# Substitutions in a nanobody designed against a TfoX N-terminal domain-containing protein

The target was a TfoX N-terminal domain-containing protein from Hyphomicrobiales, possibly represented here by a single domain.

Target sequence: MGVSETAKALFDKLVHQQGDKLGVDVGKMLHADALRVAGKGFAFATGDRIVMKLPKERIDELEGEGVGERMTMGSGLKQRTMREWIAIPCDEDEACLELADEARRFVQSL

Starting nanobody (VHH) sequence: QVQLQESGGGLVQPGGSLRLSCAASGTISSSDVLGWYRQAPGKERELVASILSDGSTKYAESVEGRFTISRDNVKNTLYLQMNSLKPEDTAMYYCRDLYTNSWGQGTQVTVSS

A model of the two together, with the target as the first chain:
């Protein structure tokens, strides 16, 4: 399992929060359960963090505020920064709840 | 494939009560979030209530105070107690496992005015 108990519990709260929104369900994204809107993923848990899709400029603001870190994939020379994905520590419950709604709206607009 | 089976629907007068049950067959015992949804003719399916495995609940504004969701984690059974029923509650009611996106076949609730 690549998800801590604390991150799983927070993700369950996000599923509970978002489950009444139009078009929202849970599905697989890579190897994780992810919240989706109209089939497009916007949040998932990994390790001790919640990862969410937000506009690049919004993530720049959140990193500057110390809320989270832009997600990276790969290692070494193949490492890349995911421009529209931010990883937030799962102990930031309030931030995660607020940003999950923002992430849903962003992904729904795409 | 998980199968969900609703029961307890029927015809009732305004102000009456019904209790819906949703039983699972298969492997839904690992589900952490369960919910009841309803769909009235000509409307989209909407969440009525949902419940986490720890007992935390959420209700649609239109049913809060009248409906109570509960779950029996040993039997993997989901319940919806519906009190003070109104004609607006008339709909097909579905249970759903949010993690597997599994739905039951539905049970009709009709509140005659």
């Amino acid at each position: 399992m690549g998800v801590s108990e604390t991150a799983k519990a927070l993700f369950d709260k996000l599923v509970h929060q978002q489950g009444d929104k139009l078009g929202v369900d849970v599905g697989k994204m890579l190897h994780a359960d992810a919240l989706r809107v109209a089939g497009k993923g916007f949040a998932f848990a990994t390790g001790d963090r919640i990862v969410m899709k937000l506009p690049k400029e919004r993530i720049d603001e959140l990193e500057g505020e110390g809320v989270g870190e832009r997600m990276t994939m790969g290692s070494g020379l193949k490492q890349r920064t995911m421009r529209e994905w931010i990883a937030i520590p799962c102990d930031e419950d309030e931030a995660c709840l607020e940003l999950a709604d923002e992430a849903r709206r962003f992904v729904q607009s795409l | 494939q998980v199968q969900l089976q609703e029961s307890g629907g029927g015809l009732v007068q305004p102000g009456g009560s019904l209790r819906l049950s949703c039983a699972a067959s298969g492997t839904i015992s690992s589900s952490d979030v369960l919910g009841w949804y309803r769909q009235a003719p000509g409307k989209e399916r909407e969440l009525v209530a949902s419940i986490l495995s720890d007992g935390s609940t959420k209700y649609a504004e239109s049913v809060e105070g009248r409906f109570t969701i509960s779950r029996d984690n040993v039997k993997n059974t989901l319940y919806l107690q519906m009190n003070s029923l109104k004609p607006e509650d008339t709909a097909m009611y579905y249970c759903r496992d949010l993690y597997t996106n599994s739905w039951g076949q539905g049970t009709q609730v009709t509140v005659s005015s």

The modelled site on the target comprised helical residues (Lys8, Phe11, Asp12, Lys13, Val15, His16, Gln17 and Gly19), the loop residue Asp20, and strand residues (Val24, Asp25, Val26 and Asp33). All structures and changes in binding came from computation, not experiment. Substitutions were made only in the nanobody, which is numbered sequentially rather than by an antibody scheme.

## Step 1. Tyr99→Arg

Tyr99 in CDR3 had no assignable contacts, because the starting design could not be placed reliably on the target. Arginine ranked worse. Its placement was also uncertain, leaving the result unexplained, and tyrosine was kept.

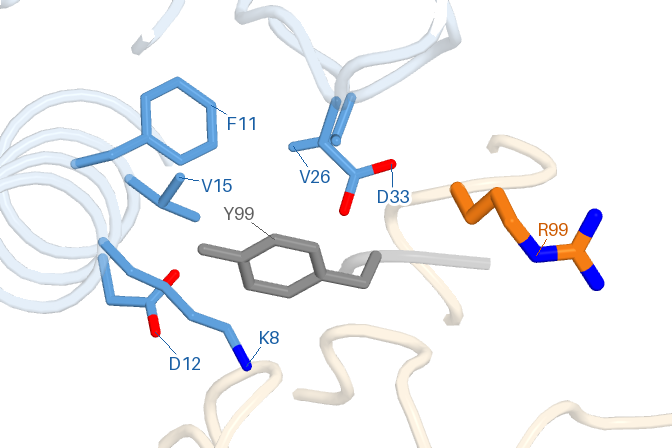
Tyr99→Arg with target Phe11, Asp12 and Asp33, showing the old side chain in gray, the new one in orange and target residues in blue. These views use one predicted model apiece and draw its polar contacts as dashes; the text counts only contacts that most of the models share.

## Step 2. Lys58→Arg and Asn101→Arg

Arginine replaced Lys58 in CDR2 and Asn101 in CDR3, neither of which had known partners. The pair scored below the starting design and was dropped. No dependable binding mode emerged to suggest why.

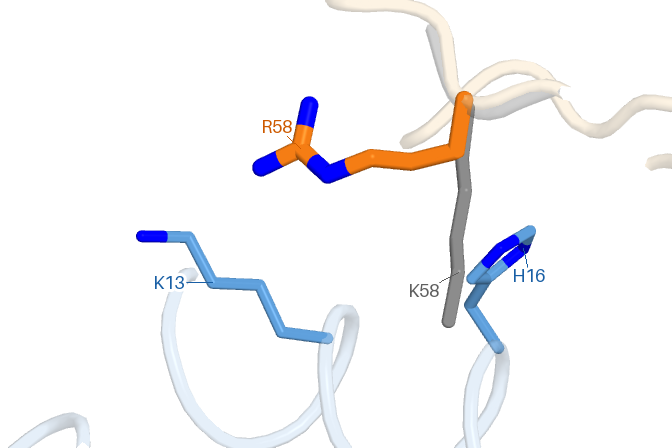
Lys58→Arg with target Lys13 and His16, the old binder superposed on the new pose.

## Step 3. Ile51→Ala and Tyr99→Asp

Ile51 in CDR2 was shortened and Tyr99 made acidic, again without defined contacts for either. The predicted effect was negative. The complex remained unresolved, and both substitutions were discarded.

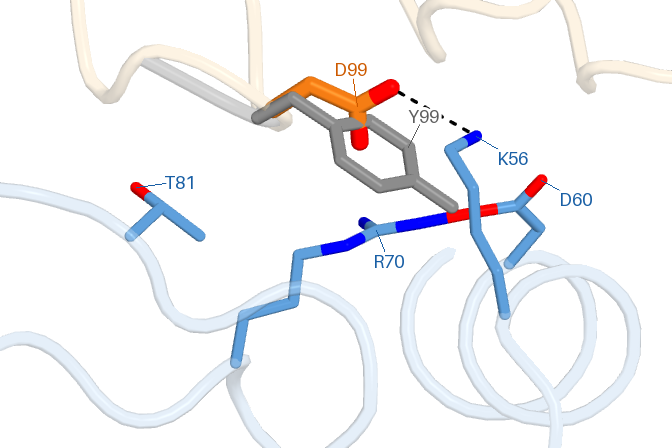
Tyr99→Asp with target Lys56, Asp60 and Arg70, the old binder superposed on the new pose.

## Step 4. Leu52→Lys and Lys58→Arg

Two CDR2 residues with undetermined contacts were changed, adding a positive charge at position 52 and preserving one at 58. The variant ranked about level with the starting design, which was retained. Its orientation was still unclear.

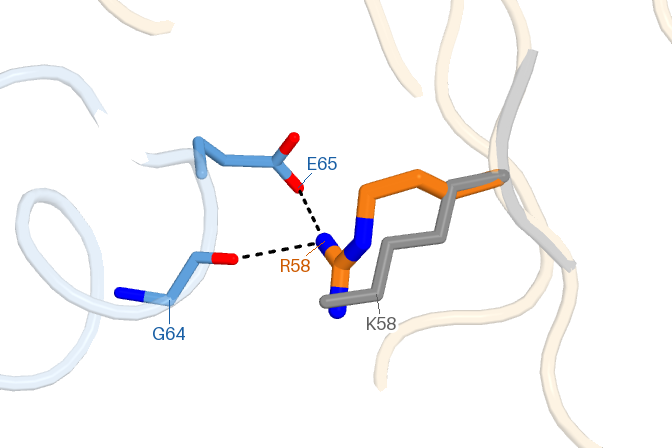
Lys58→Arg with target Gly64 and Glu65, the old binder superposed on the new pose.

## Step 5. Arg96→Trp

A bulky aromatic replaced Arg96 in CDR3, whose partners were likewise unknown. Tryptophan underperformed in silico, with no trustworthy structure to explain it. The starting sequence remained the best design so far.

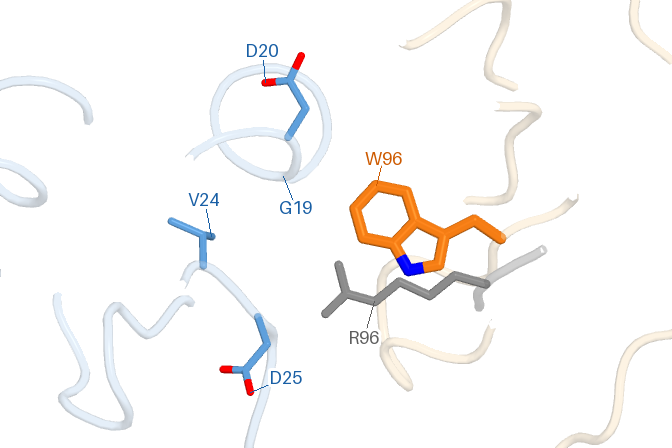
Arg96→Trp with target Gly19, Asp20, Val24 and Asp25.

## Step 6. Asp32→Tyr and Ser56→Thr

Asp32 in CDR1 became aromatic and Ser56 in CDR2 acquired a methyl group; neither had established contacts. The result was a predicted gain, and both were carried forward.

The nanobody could now be placed on the target. Thr56 grazed target His16, while Tyr32 found no consistent partner. Such sparse contacts did not explain the gain or show which substitution was responsible.

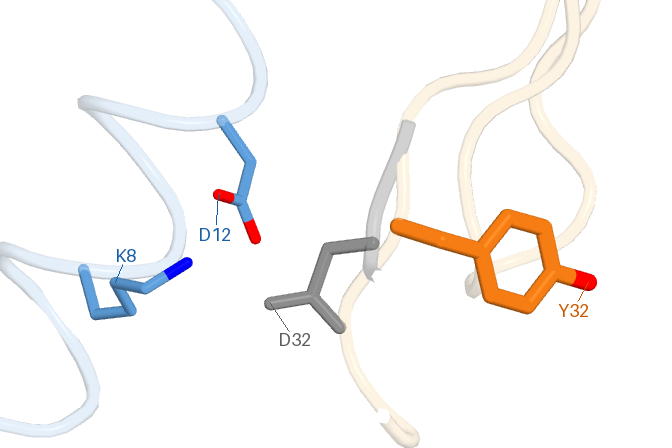
Asp32→Tyr with target Lys8 and Asp12.

## Step 7. Thr57→Pro

Proline replaced Thr57, a CDR2 residue in marginal contact with target His16. The variant ranked far worse than the step 6 design and was rejected. Reliable placement was lost, possibly because proline, which restricts the backbone and lacks an amide hydrogen, distorted CDR2.

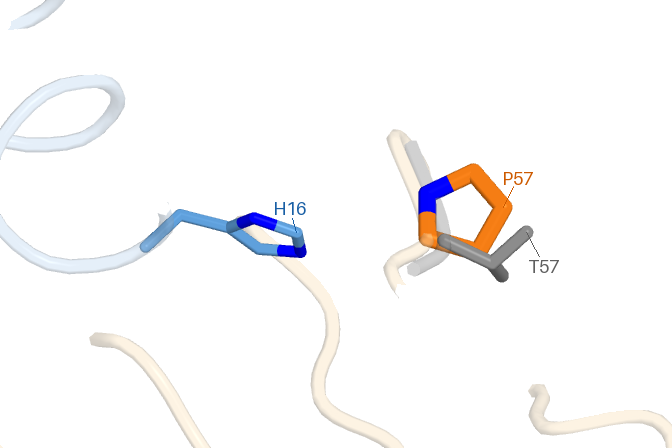
Thr57→Pro with target His16.

## Step 8. Tyr32→Asp and Leu98→Phe

Tyr32, which lacked a steady partner, reverted to aspartate, and phenylalanine replaced Leu98, a CDR3 residue resting against target Val15 and Gly19. This variant scored far above the step 6 design and became the best design so far.

Asp32 formed a salt bridge with target Lys8, although it also lay against the like-charged target Asp12. Phe98 met the same residues as leucine, and its broad ring may have covered that nonpolar patch more fully. The contributions were not separated. Together they outweighed the loss of hydrogen bonds from binder Ser31 to target Lys8 and Asp12, and from binder Tyr37 to the backbone of target Gly19.

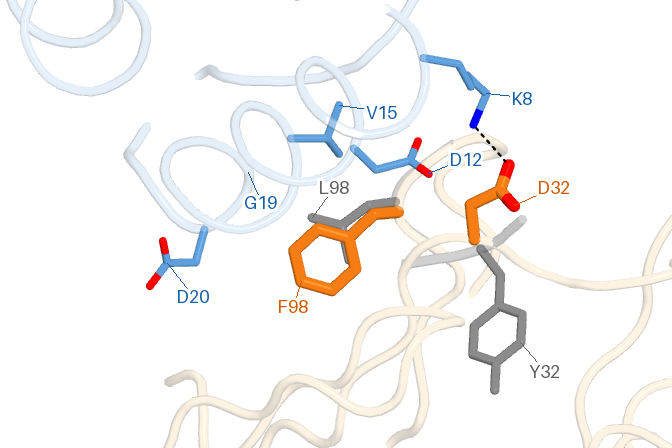
Leu98→Phe and Tyr32→Asp with target Lys8, Asp12, Val15 and Gly19.

## Step 9. Asp32→Asn and Tyr99→Ser

Asp32, paired with target Lys8, was neutralized. Serine simultaneously replaced Tyr99, which contacted target Phe11, Asp12, Val15, Val26 and Asp33 and hydrogen-bonded to Asp12. A large predicted loss followed, and neither change was kept. The binding mode became uncertain, plausibly through loss of the salt bridge, the aromatic packing or both.

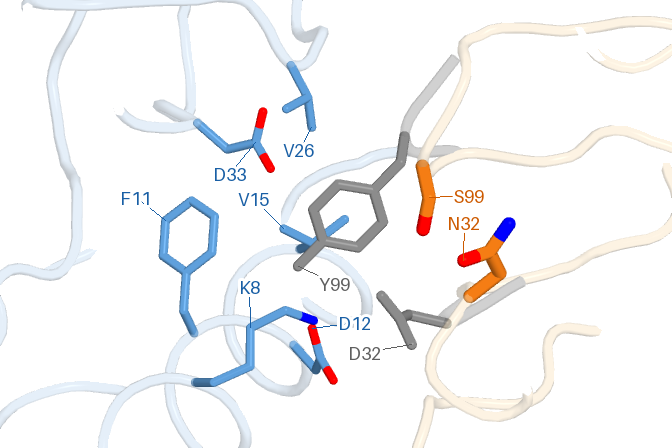
Tyr99→Ser and Asp32→Asn with target Lys8, Phe11 and Asp12, the variant superposed on the earlier pose.

## Step 10. Asp32→Glu

Asp32, bridging to target Lys8 and touching target Asp12, was lengthened by one methylene. Glutamate outperformed aspartate in silico, giving a new best design so far.

Glu32 stayed against target Asp12, with the like charges still close, but no longer made the salt bridge. The contacts therefore did not account for the improvement.

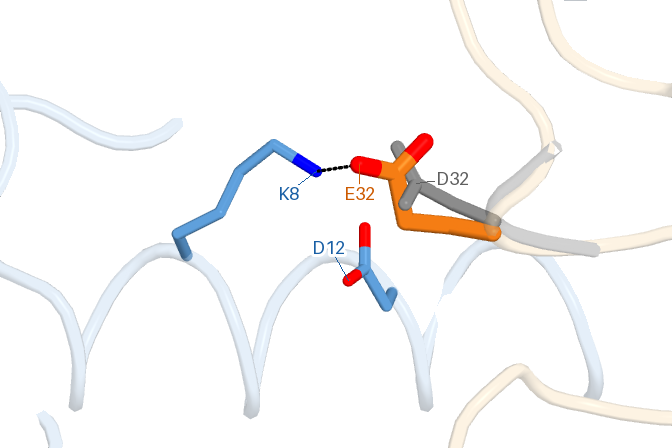
Asp32→Glu with target Lys8 and Asp12.

## Step 11. Leu52→Lys

Lysine was introduced alone at Leu52, which lay across target Asp12, Lys13 and His16. The predicted effect was strongly negative, so leucine stayed.

No convincing complex remained. A charged side chain may have packed poorly here or been repelled by target Lys13. The same substitution had been tolerated within the step 4 pair, perhaps because there was then no settled interface to disrupt.

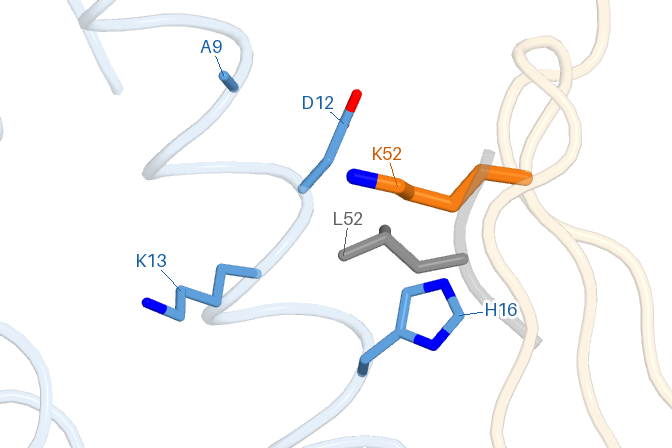
Leu52→Lys with target Asp12, Lys13 and His16.

## Step 12. Ser50→Lys and Tyr99→His

Lysine replaced Ser50 in CDR2, a hydrogen-bond partner of target His16, and histidine replaced Tyr99 on the patch around target Phe11 and Val26. The pair scored far below the step 10 design and was discarded. The model gave no secure orientation. Lysine may have been too long for its position, or histidine too small and polar to stand in for tyrosine.

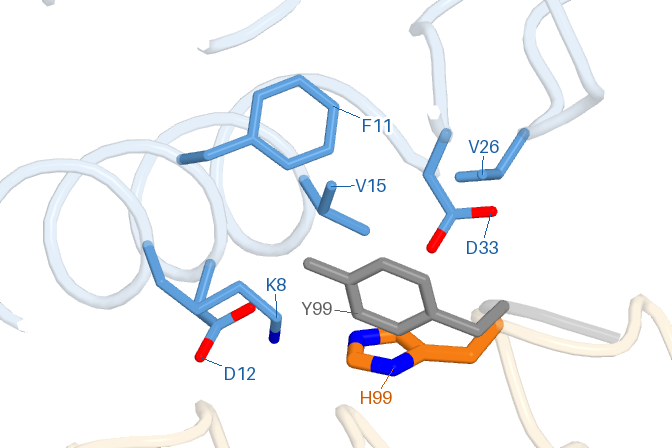
Tyr99→His with target Phe11, Asp12 and Val26, the variant superposed on the earlier pose.

## Step 13. Val33→Arg and Phe98→Ser

Polar residues replaced Val33 in CDR1, which touched target Val15 and His16, and Phe98, which covered target Val15 and Gly19. The predicted loss was large, and both original residues were retained. The variant could not be positioned with confidence, consistent with a need for nonpolar partners around target Val15.

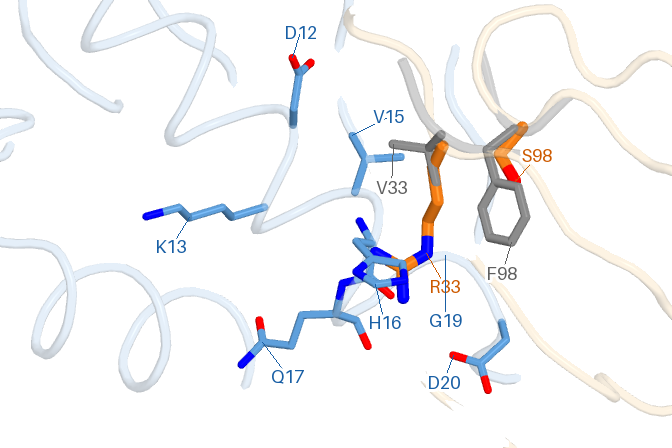
Val33→Arg and Phe98→Ser with target Val15, His16 and Gly19, the variant superposed on the earlier pose.

## Step 14. Leu52→Arg and Thr57→Ser

Leu52, seated on target Asp12, Lys13 and His16, became arginine, while Thr57, just reaching that histidine, became serine. The variant ranked far worse than the best design so far and was dropped. Its contacts could not be assigned. The parallel with step 11 pointed to the long, positive side chain at position 52, although serine may have contributed.

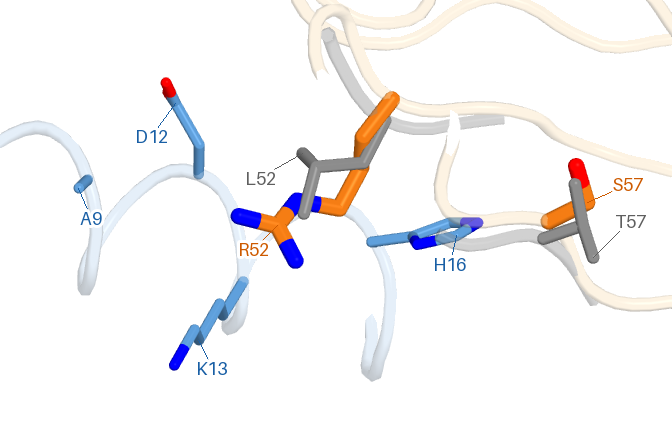
Leu52→Arg and Thr57→Ser with target Asp12, Lys13 and His16.

## Step 15. Ile51→Met and Arg96→Gly

Methionine replaced Ile51, which brushed target His16, and glycine replaced Arg96, which hydrogen-bonded to the backbone of target Gly19. This combination greatly underperformed in silico and was not kept. Placement became unreliable. Glycine may have removed an anchor and loosened CDR3, but an effect of methionine could not be excluded.

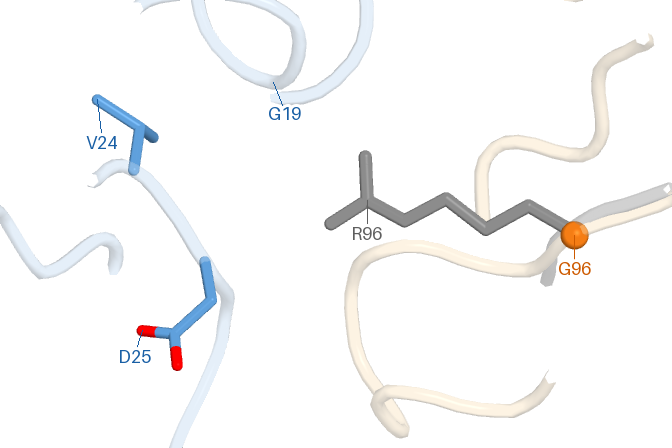
Arg96→Gly with target Gly19, Val24 and Asp25, the variant superposed on the earlier pose.

## Step 16. Thr56→Ser and Phe98→Leu

Thr56, by now packed against target His16, and Phe98, over target Val15 and Gly19, reverted to their starting identities. The variant scored far below the step 10 design and was rejected. With Glu32 as the only change from the start, it had no clear binding mode, suggesting that the interface depended on Thr56, Phe98 or both.

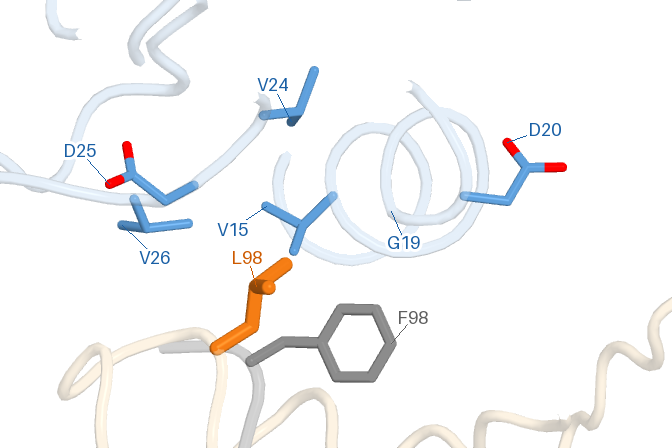
Phe98→Leu with target Val15, Gly19 and Asp20.

## Step 17. Tyr99→Phe

This substitution removed only the hydroxyl of Tyr99, which hydrogen-bonded to target Asp12 and also touched target Phe11, Val15, Val26 and Asp33. Phenylalanine ranked worse, and tyrosine was kept.

The ring still met target Phe11, Asp12, Val15 and Val26, but the hydrogen bond and the Asp33 contact disappeared. The ring thus seemed sufficient to preserve the binding mode, with the hydroxyl adding to predicted affinity.

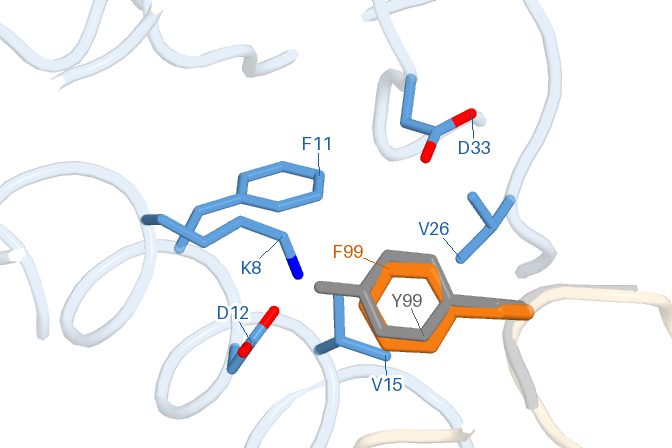
Tyr99→Phe with target Phe11, Asp12, Val15, Val26 and Asp33.

## Final design and target preferences

The best design overall came from step 10 and carried Asp32→Glu, Ser56→Thr and Leu98→Phe. It ranked far better than the start, and its interface was predicted with moderate confidence.

Final sequence: QVQLQESGGGLVQPGGSLRLSCAASGTISSSEVLGWYRQAPGKERELVASILSDGTTKYAESVEGRFTISRDNVKNTLYLQMNSLKPEDTAMYYCRDFYTNSWGQGTQVTVSS

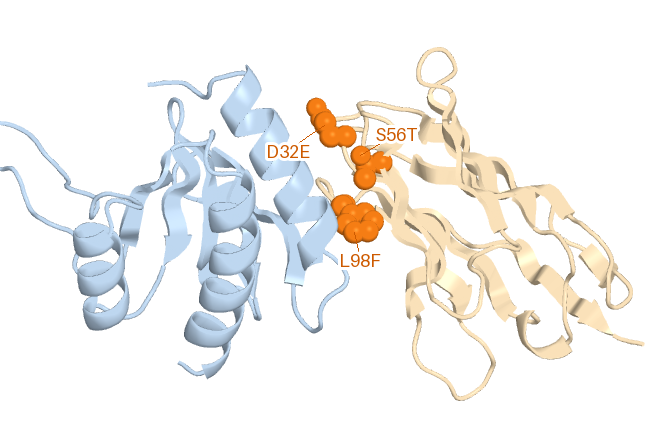
The final complex, with the target in pale blue, the binder in pale orange and side chains differing from the start as orange spheres.

The predictions favored nonpolar coverage around target Val15, supplied by binder Val33, Phe98 and Tyr99, with the tyrosine also hydrogen-bonding to target Asp12. Around target His16, the favored binder had a small hydrogen-bonding Ser50, a hydrophobic Leu52 and a closely packed Thr56. At binder position 32, glutamate was preferred to aspartate for unclear reasons. Binder Arg96 and Lys58 hydrogen-bonded to the target backbone at Gly19 and His16, respectively, while target Asp20 formed a salt bridge with binder Lys58 and touched framework Leu47.

Single substitutions argued against lysine at binder position 52, proline at 57 and removal of the Tyr99 hydroxyl. Less conclusively, because the changes were paired, the predictions also disfavored long, positive side chains at 33 and 50, glycine at 96, and small polar residues at 98 and 99.